# A nanobody against the TonB C-terminal region

The target is the C-terminal region of a TonB protein from Sphingomonadaceae.

Target sequence: MSFLGFAIATSLQAATPAAAAMPPMPEDLNEIPIAEFRNKPTYAYRESLKAKKLTKGCEPTRKVNDGEYYFVSVVMLTDGAGGLKRVTPVSIDCPPLEEYVARYFARTGKDNMQPTADGKPAWRRTMLKFYW

Starting nanobody, numbered sequentially along the chain: QVKLQESGGGLVQPGESLTLSCAVSVRDFSTLDLGWYRQAPGKQREMVASITNKGSTNYLDSVKGRFTVSRDNTKNTVKLQMNSLKPEDTAIYYCNAKSFSPPLFQQYWGQGTQVTVSS

All structures and binding outcomes here are computer predictions, not measurements.

## CDR3 against the target's strands and helix

Mutant 1 combines Leu104Asn and Phe105Leu in the binder's CDR3. Leu104 rests against the target's Leu29, Asn30 and Arg125, while Phe105 contacts target Thr61, Phe71 and Ile92 and hydrogen-bonds through its backbone to Ser73. Predicted affinity falls sharply, and no reliable pose emerges. Making one hydrophobic side chain polar and shrinking its neighbor probably leaves this surface poorly covered.

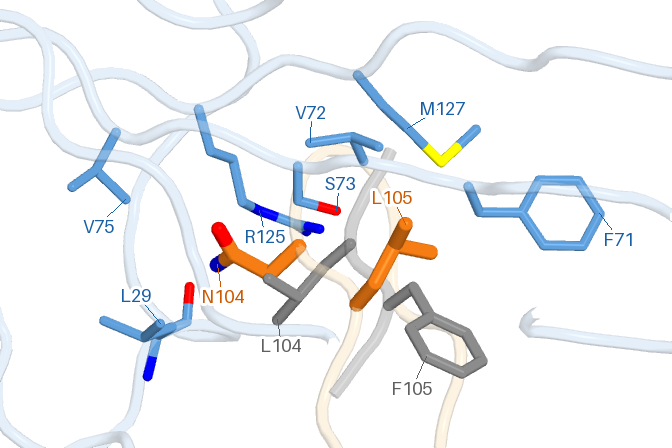
Leu104Asn and Phe105Leu laid onto the earlier pose near target Leu29, Phe71 and Arg125, with old side chains gray, new ones orange and target residues blue. In every panel, a dashed line is a polar contact in that particular model; some don't hold up in repeat predictions, and the text doesn't count them.

Mutant 2 pairs Phe100Leu with Phe105Trp. Both original rings touch the target's Phe71, and Phe100 also reaches its Met127. The result is a large predicted loss, with no dependable placement of the binder. Tryptophan may be too bulky at 105, or leucine may fit poorly at 100.

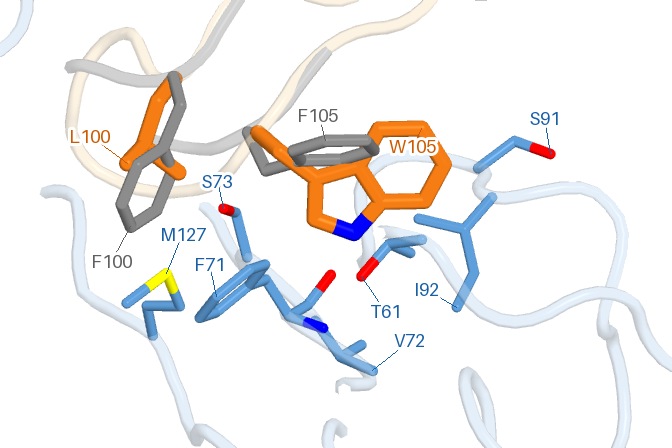
Phe100Leu and Phe105Trp laid onto the earlier pose near target Thr61, Phe71, Ile92 and Met127.

Mutant 3 tries Phe105Trp with Ser101Gly, at a serine whose backbone hydrogen-bonds to target Arg125. It is predicted to bind far more weakly, and its position is uncertain. Glycine could loosen the loop, but the tryptophan shared with mutant 2 makes crowding at 105 the simpler inference.

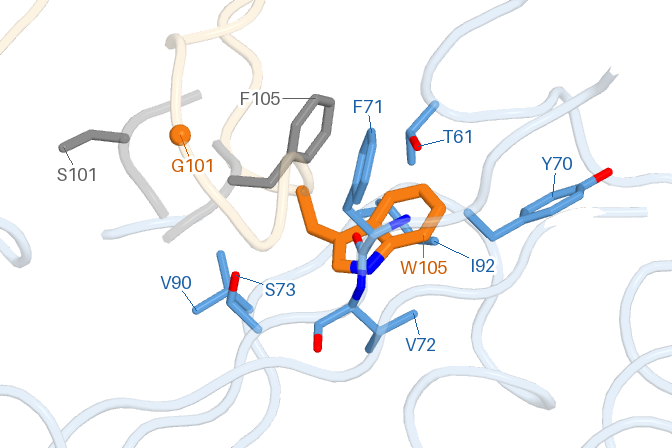
Ser101Gly and Phe105Trp laid onto the earlier pose near target Thr61, Phe71, Ser73 and Ile92.

Mutant 4 carries Phe100Ile and Pro102Val. Phe100 lies against target Phe71 and Met127, whereas Pro102 only grazes target Arg125. The modelled interaction gets much weaker, leaving no trustworthy pose. Proline may matter for the loop's shape, and branched isoleucine may sit badly in the ring's place.

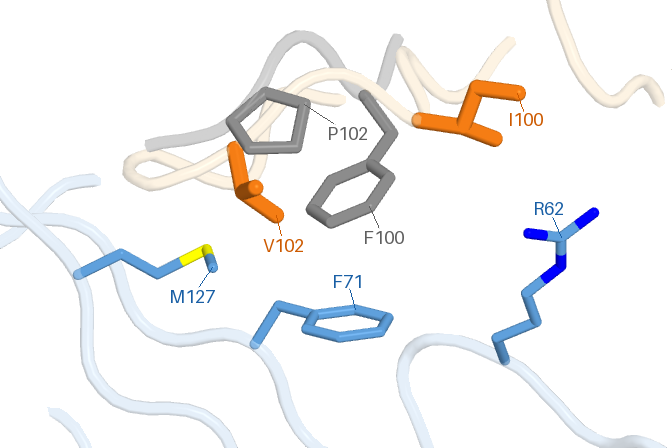
Phe100Ile and Pro102Val laid onto the earlier pose near target Arg62, Phe71 and Met127.

In mutant 5, Lys98Trp replaces a side chain touching target Thr61, and Tyr108Leu replaces one with no lasting target contact. Predicted affinity drops steeply, again without a settled pose. A rigid indole may not fit where the lysine lies, or either change may disturb the base of CDR3.

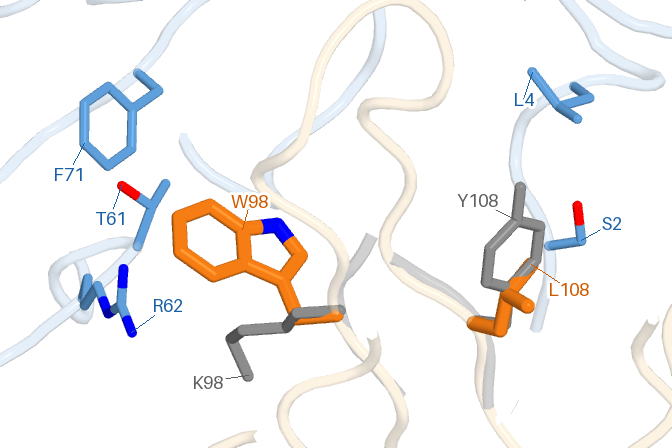
Lys98Trp and Tyr108Leu laid onto the earlier pose near target Thr61, Arg62 and Phe71.

## CDR2 and the middle of CDR3

Mutant 6 joins Asn58Asp in CDR2 to Pro103Phe. Asn58 just brushes target Lys63, and Pro103 contacts target Ile34, Arg125, Thr126 and Met127. A large predicted gain makes this the best design so far, and both changes carry forward.

Asp58 remains peripheral, while Phe103 covers target Ile34, Thr126 and Met127. The backbone hydrogen bond to target Arg125 passes from Ser101 to Pro102, and Phe100 trades target Met127 for Arg62. Removing the proline may let the loop settle better, with the ring suiting a partly hydrophobic patch, though a contribution from Asp58 cannot be excluded.

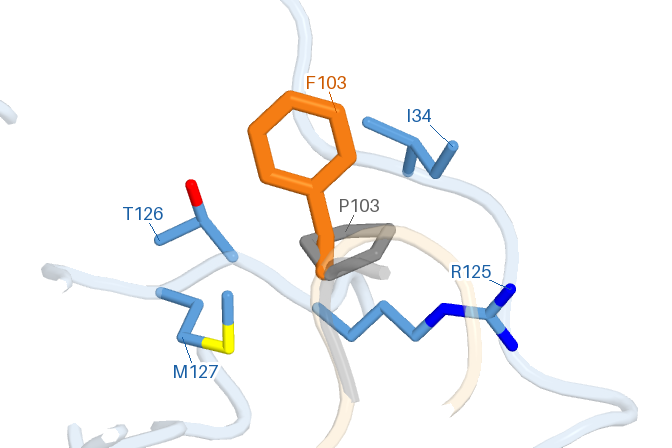
Pro103Phe with target Ile34, Arg125, Thr126 and Met127.

Mutant 7 introduces Phe103Leu at that patch and Leu104Ile at the residue touching target Leu29, Asn30 and Arg125. It is predicted to bind much more weakly than mutant 6. Leu103 retains the phenylalanine's partners, but Ile104 loses target Asn30. Branching close to the backbone may fit poorly at 104, although so modest a contact difference does not fully explain the loss.

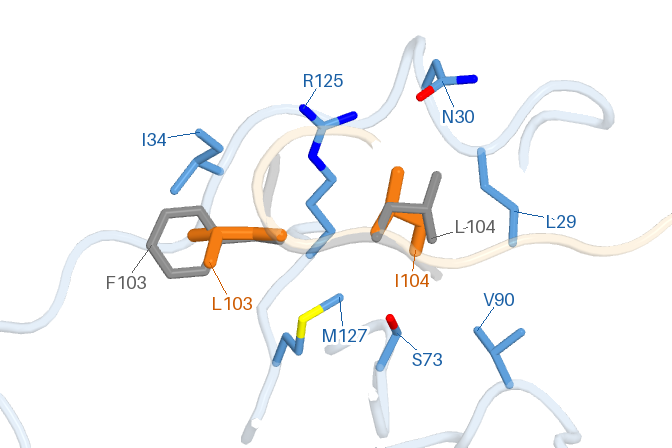
Phe103Leu and Leu104Ile with target Leu29, Asn30, Ile34, Arg125 and Met127.

Mutant 8 combines Phe103Ser with Phe105Tyr, altering the ring over target Ile34, Thr126 and Met127 and the ring beside target Thr61, Phe71 and Ile92. Predicted affinity is essentially unchanged, so mutant 6 stays. Ser103 gives up target Met127, Tyr105 preserves the old contacts, and framework Tyr37 now touches target Glu59. A ring at 103 thus appears dispensable here, unless the tyrosine offsets its loss.

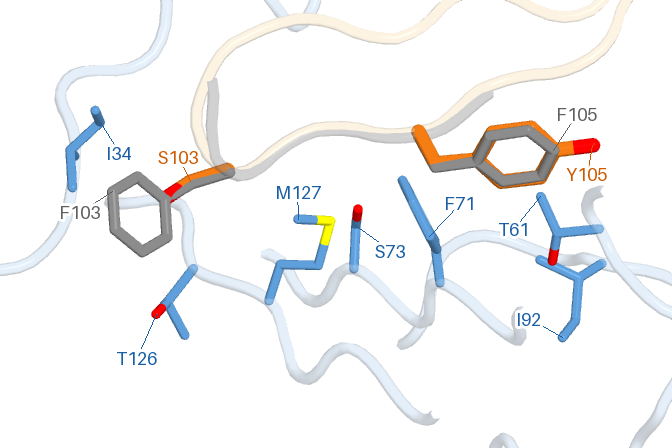
Phe103Ser and Phe105Tyr with target Ile34, Thr61, Phe71, Ile92 and Thr126.

Mutant 9 pairs Phe105Tyr with Leu104Phe, enlarging the side chain next to target Leu29, Asn30 and Arg125. The modelled interaction gets weaker. Tyr105 keeps its partners, while Phe104 leaves target Asn30 and reaches Ser73 and Val90. The binder's Tyr108 takes over from Ser101 in hydrogen-bonding to target Asn30, Pro102 loses its bond to target Arg125, and Phe103 leaves target Thr126. The larger residue at 104 probably displaces the loop.

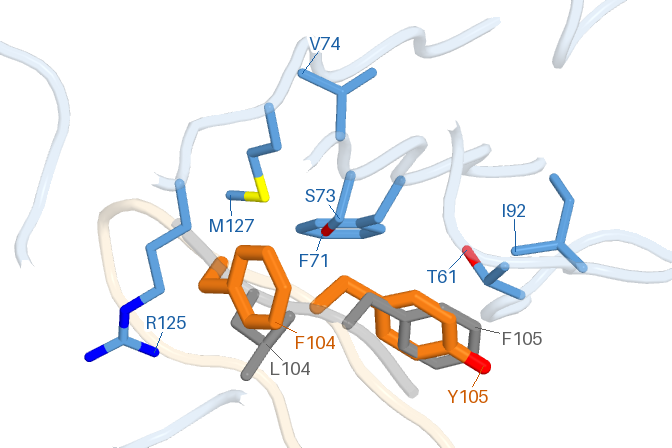
Leu104Phe and Phe105Tyr with target Thr61, Phe71, Ser73, Ile92 and Arg125.

Mutant 10 makes Phe103Trp over target Ile34, Thr126 and Met127, and Phe105Val beside target Thr61, Phe71 and Ile92. There is no clear predicted gain or loss, and neither change is kept. Trp103 covers the same patch. Val105 holds only target Phe71 and the backbone bond to Ser73, while Phe100 picks up target Thr61. The neighboring rings may compensate for the smaller residue.

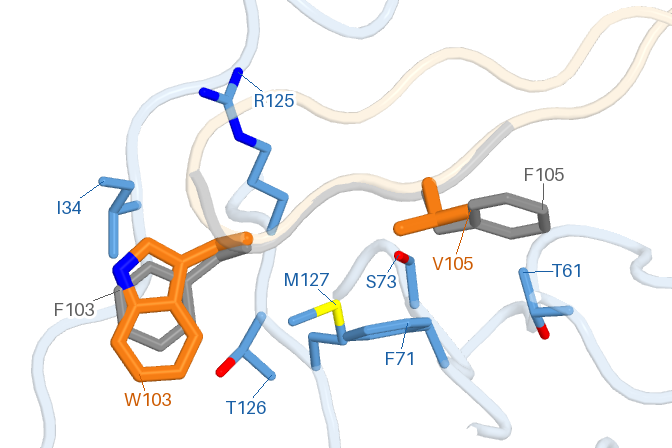
Phe103Trp and Phe105Val with target Ile34, Thr61, Phe71, Ser73 and Met127.

## Around the target's Arg62 and Asp93

Mutant 11 combines Asp33Ser in CDR1 with Phe105Tyr. Asp33 forms a salt bridge with target Arg62, and Phe105 lies against target Thr61, Phe71 and Ile92. Predicted affinity falls a long way, and the binder finds no convincing pose. Since Tyr105 is accommodated in mutant 8, the likelier cause is that the target's arginine loses its acidic partner.

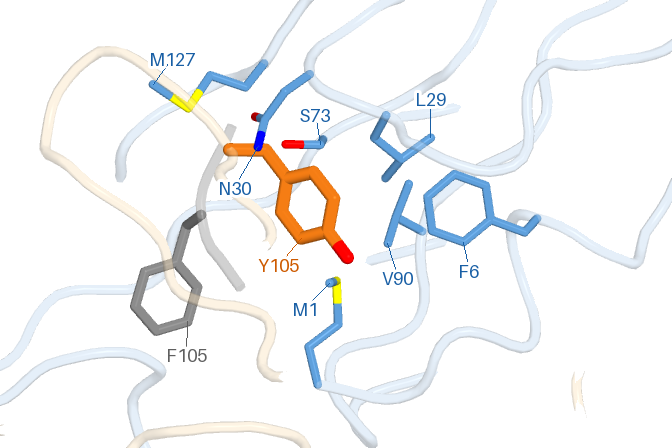
Phe105Tyr with target Leu29, Asn30, Ser73, Val90 and Met127.

Mutant 12 carries Phe103Tyr and Gln107Lys. Phe103 covers target Ile34, Thr126 and Met127, and Gln107 hydrogen-bonds to target Asp93 and the backbone of Ile92. The mutant is predicted to bind more tightly and replaces mutant 6 as the best design so far.

Tyr103 keeps the same partners. Lys107 retains the bond to target Ile92, lies against that residue, and forms salt bridges with target Glu59 and Asp93. Tyr37 now contacts and hydrogen-bonds to target Glu59. Phe100 gains target Thr61 as Lys98 loses it, and Leu104 leaves target Arg125. A positive charge between acidic loop residues plausibly explains the gain, though the changes are not tested separately.

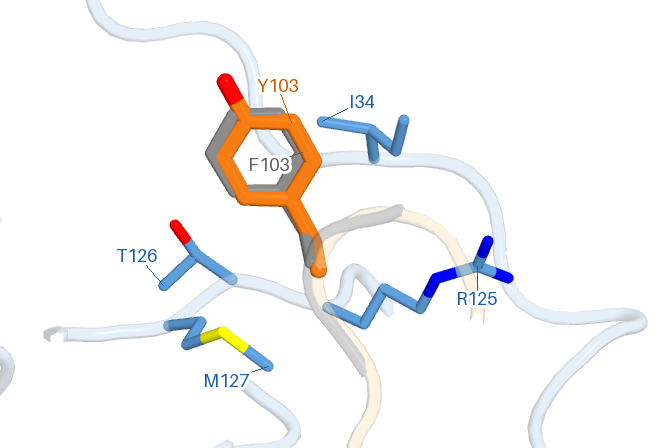
Phe103Tyr with target Ile34, Arg125, Thr126 and Met127.

## CDR3 positions 100 to 105

Mutant 13 introduces Phe100Met, where the ring touches target Thr61, Arg62 and Phe71, and Tyr103Trp over target Ile34, Thr126 and Met127. Predicted affinity holds about level, so mutant 12 stays. Met100 contacts target Phe71 and Met127, and Trp103 keeps the patch while adding a backbone hydrogen bond to target Ser73. Position 100 seems not to need a ring, and flexible methionine may adapt to the site.

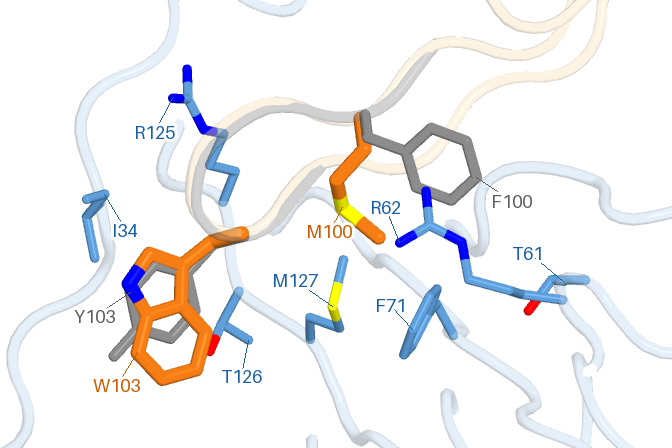
Phe100Met and Tyr103Trp with target Ile34, Arg62, Phe71, Thr126 and Met127.

Mutant 14 pairs Ser101Phe with Leu104Glu. Ser101 hydrogen-bonds to target Asn30, and Leu104 rests on target Leu29 and Asn30. The predicted loss is large, and no pose can be assigned with confidence. Phenylalanine lacks the serine's hydroxyl, and glutamate would bring a charge against a hydrophobic leucine, so either could be responsible.

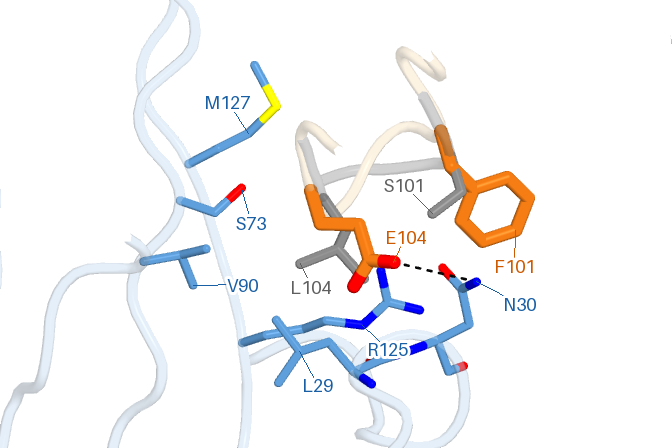
Ser101Phe and Leu104Glu with target Leu29, Asn30, Val90 and Arg125.

Mutant 15 combines Phe100Glu and Phe105Tyr. Both rings touch target Thr61 and Phe71, with Phe100 also beside target Arg62 and Phe105 beside target Ile92. Predicted affinity rises, making this the best design so far, with both changes retained.

Glu100 still touches target Phe71 and takes over the salt bridge to Arg62 from the binder's Asp33. Tyr105 preserves the phenylalanine's contacts. Glutamate probably suits this site because its methylenes can lie against the target's ring while its carboxylate meets the arginine, though the tyrosine may also contribute.

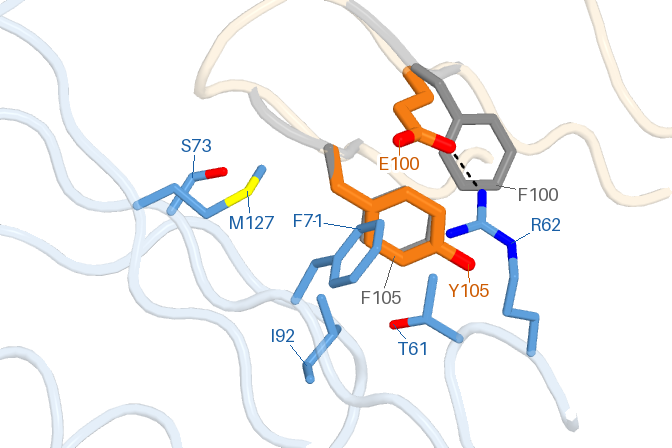
Phe100Glu and Phe105Tyr with target Thr61, Arg62, Phe71, Ser73 and Ile92.

Mutant 16 makes Tyr103Thr over target Ile34, Thr126 and Met127, and Tyr105Leu beside target Thr61, Phe71 and Ile92. The modelled interaction becomes far weaker, with no reliable pose. Earlier mutants tolerate a small residue at either position when the other is aromatic, so losing both rings may be too much. Leucine may also fit poorly at 105, as mutant 1 hints.

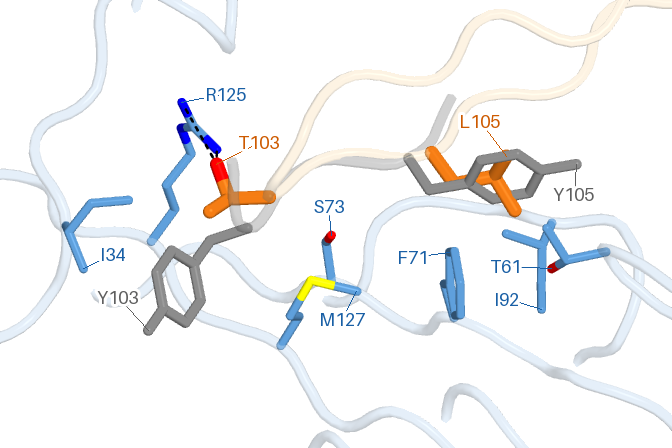
Tyr103Thr and Tyr105Leu with target Ile34, Thr61, Phe71, Ile92 and Met127.

## The whole interface

Mutant 15 is the best design overall, with a confidently modelled interface and much higher predicted affinity than the start. It carries Asn58Asp, Phe100Glu, Pro103Tyr, Phe105Tyr and Gln107Lys.

Final sequence: QVKLQESGGGLVQPGESLTLSCAVSVRDFSTLDLGWYRQAPGKQREMVASITNKGSTDYLDSVKGRFTVSRDNTKNTVKLQMNSLKPEDTAIYYCNAKSESPYLYQKYWGQGTQVTVSS

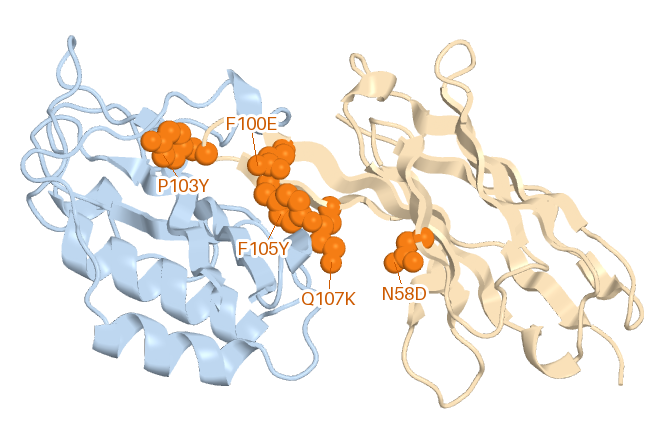
The final complex, with the target pale blue, the binder pale orange and side chains that differ from the start as orange spheres.

The predictions favor a CDR3 with a hydrophobic middle and complementary charges on either side. Binder position 103 covers target Ile34, Thr126 and Met127 and accepts any of Phe, Tyr or Trp. Position 104 does best as leucine against target Leu29 and Asn30. Position 105 favors Tyr or Phe against target Thr61, Phe71 and Ile92, with its backbone bonded to Ser73.

The favored charges are an acid for target Arg62, supplied by Glu100 or Asp33, and Lys107 for target Glu59 and Asp93, supported by hydrogen bonds from framework Tyr37 and Trp109. The best design also keeps Ser101 and Pro102, which bond to target Asn30 and Arg125.

The predictions argue against replacing Leu104, placing Trp or Leu at 105, removing the rings at 103 and 105 together, or leaving target Arg62 without an acid. Mutants with Leu or Ile at 100, Trp at 98, or replacements at 101 or 102 also fare poorly. Because every mutant carries paired changes, these preferences for single positions remain inferences.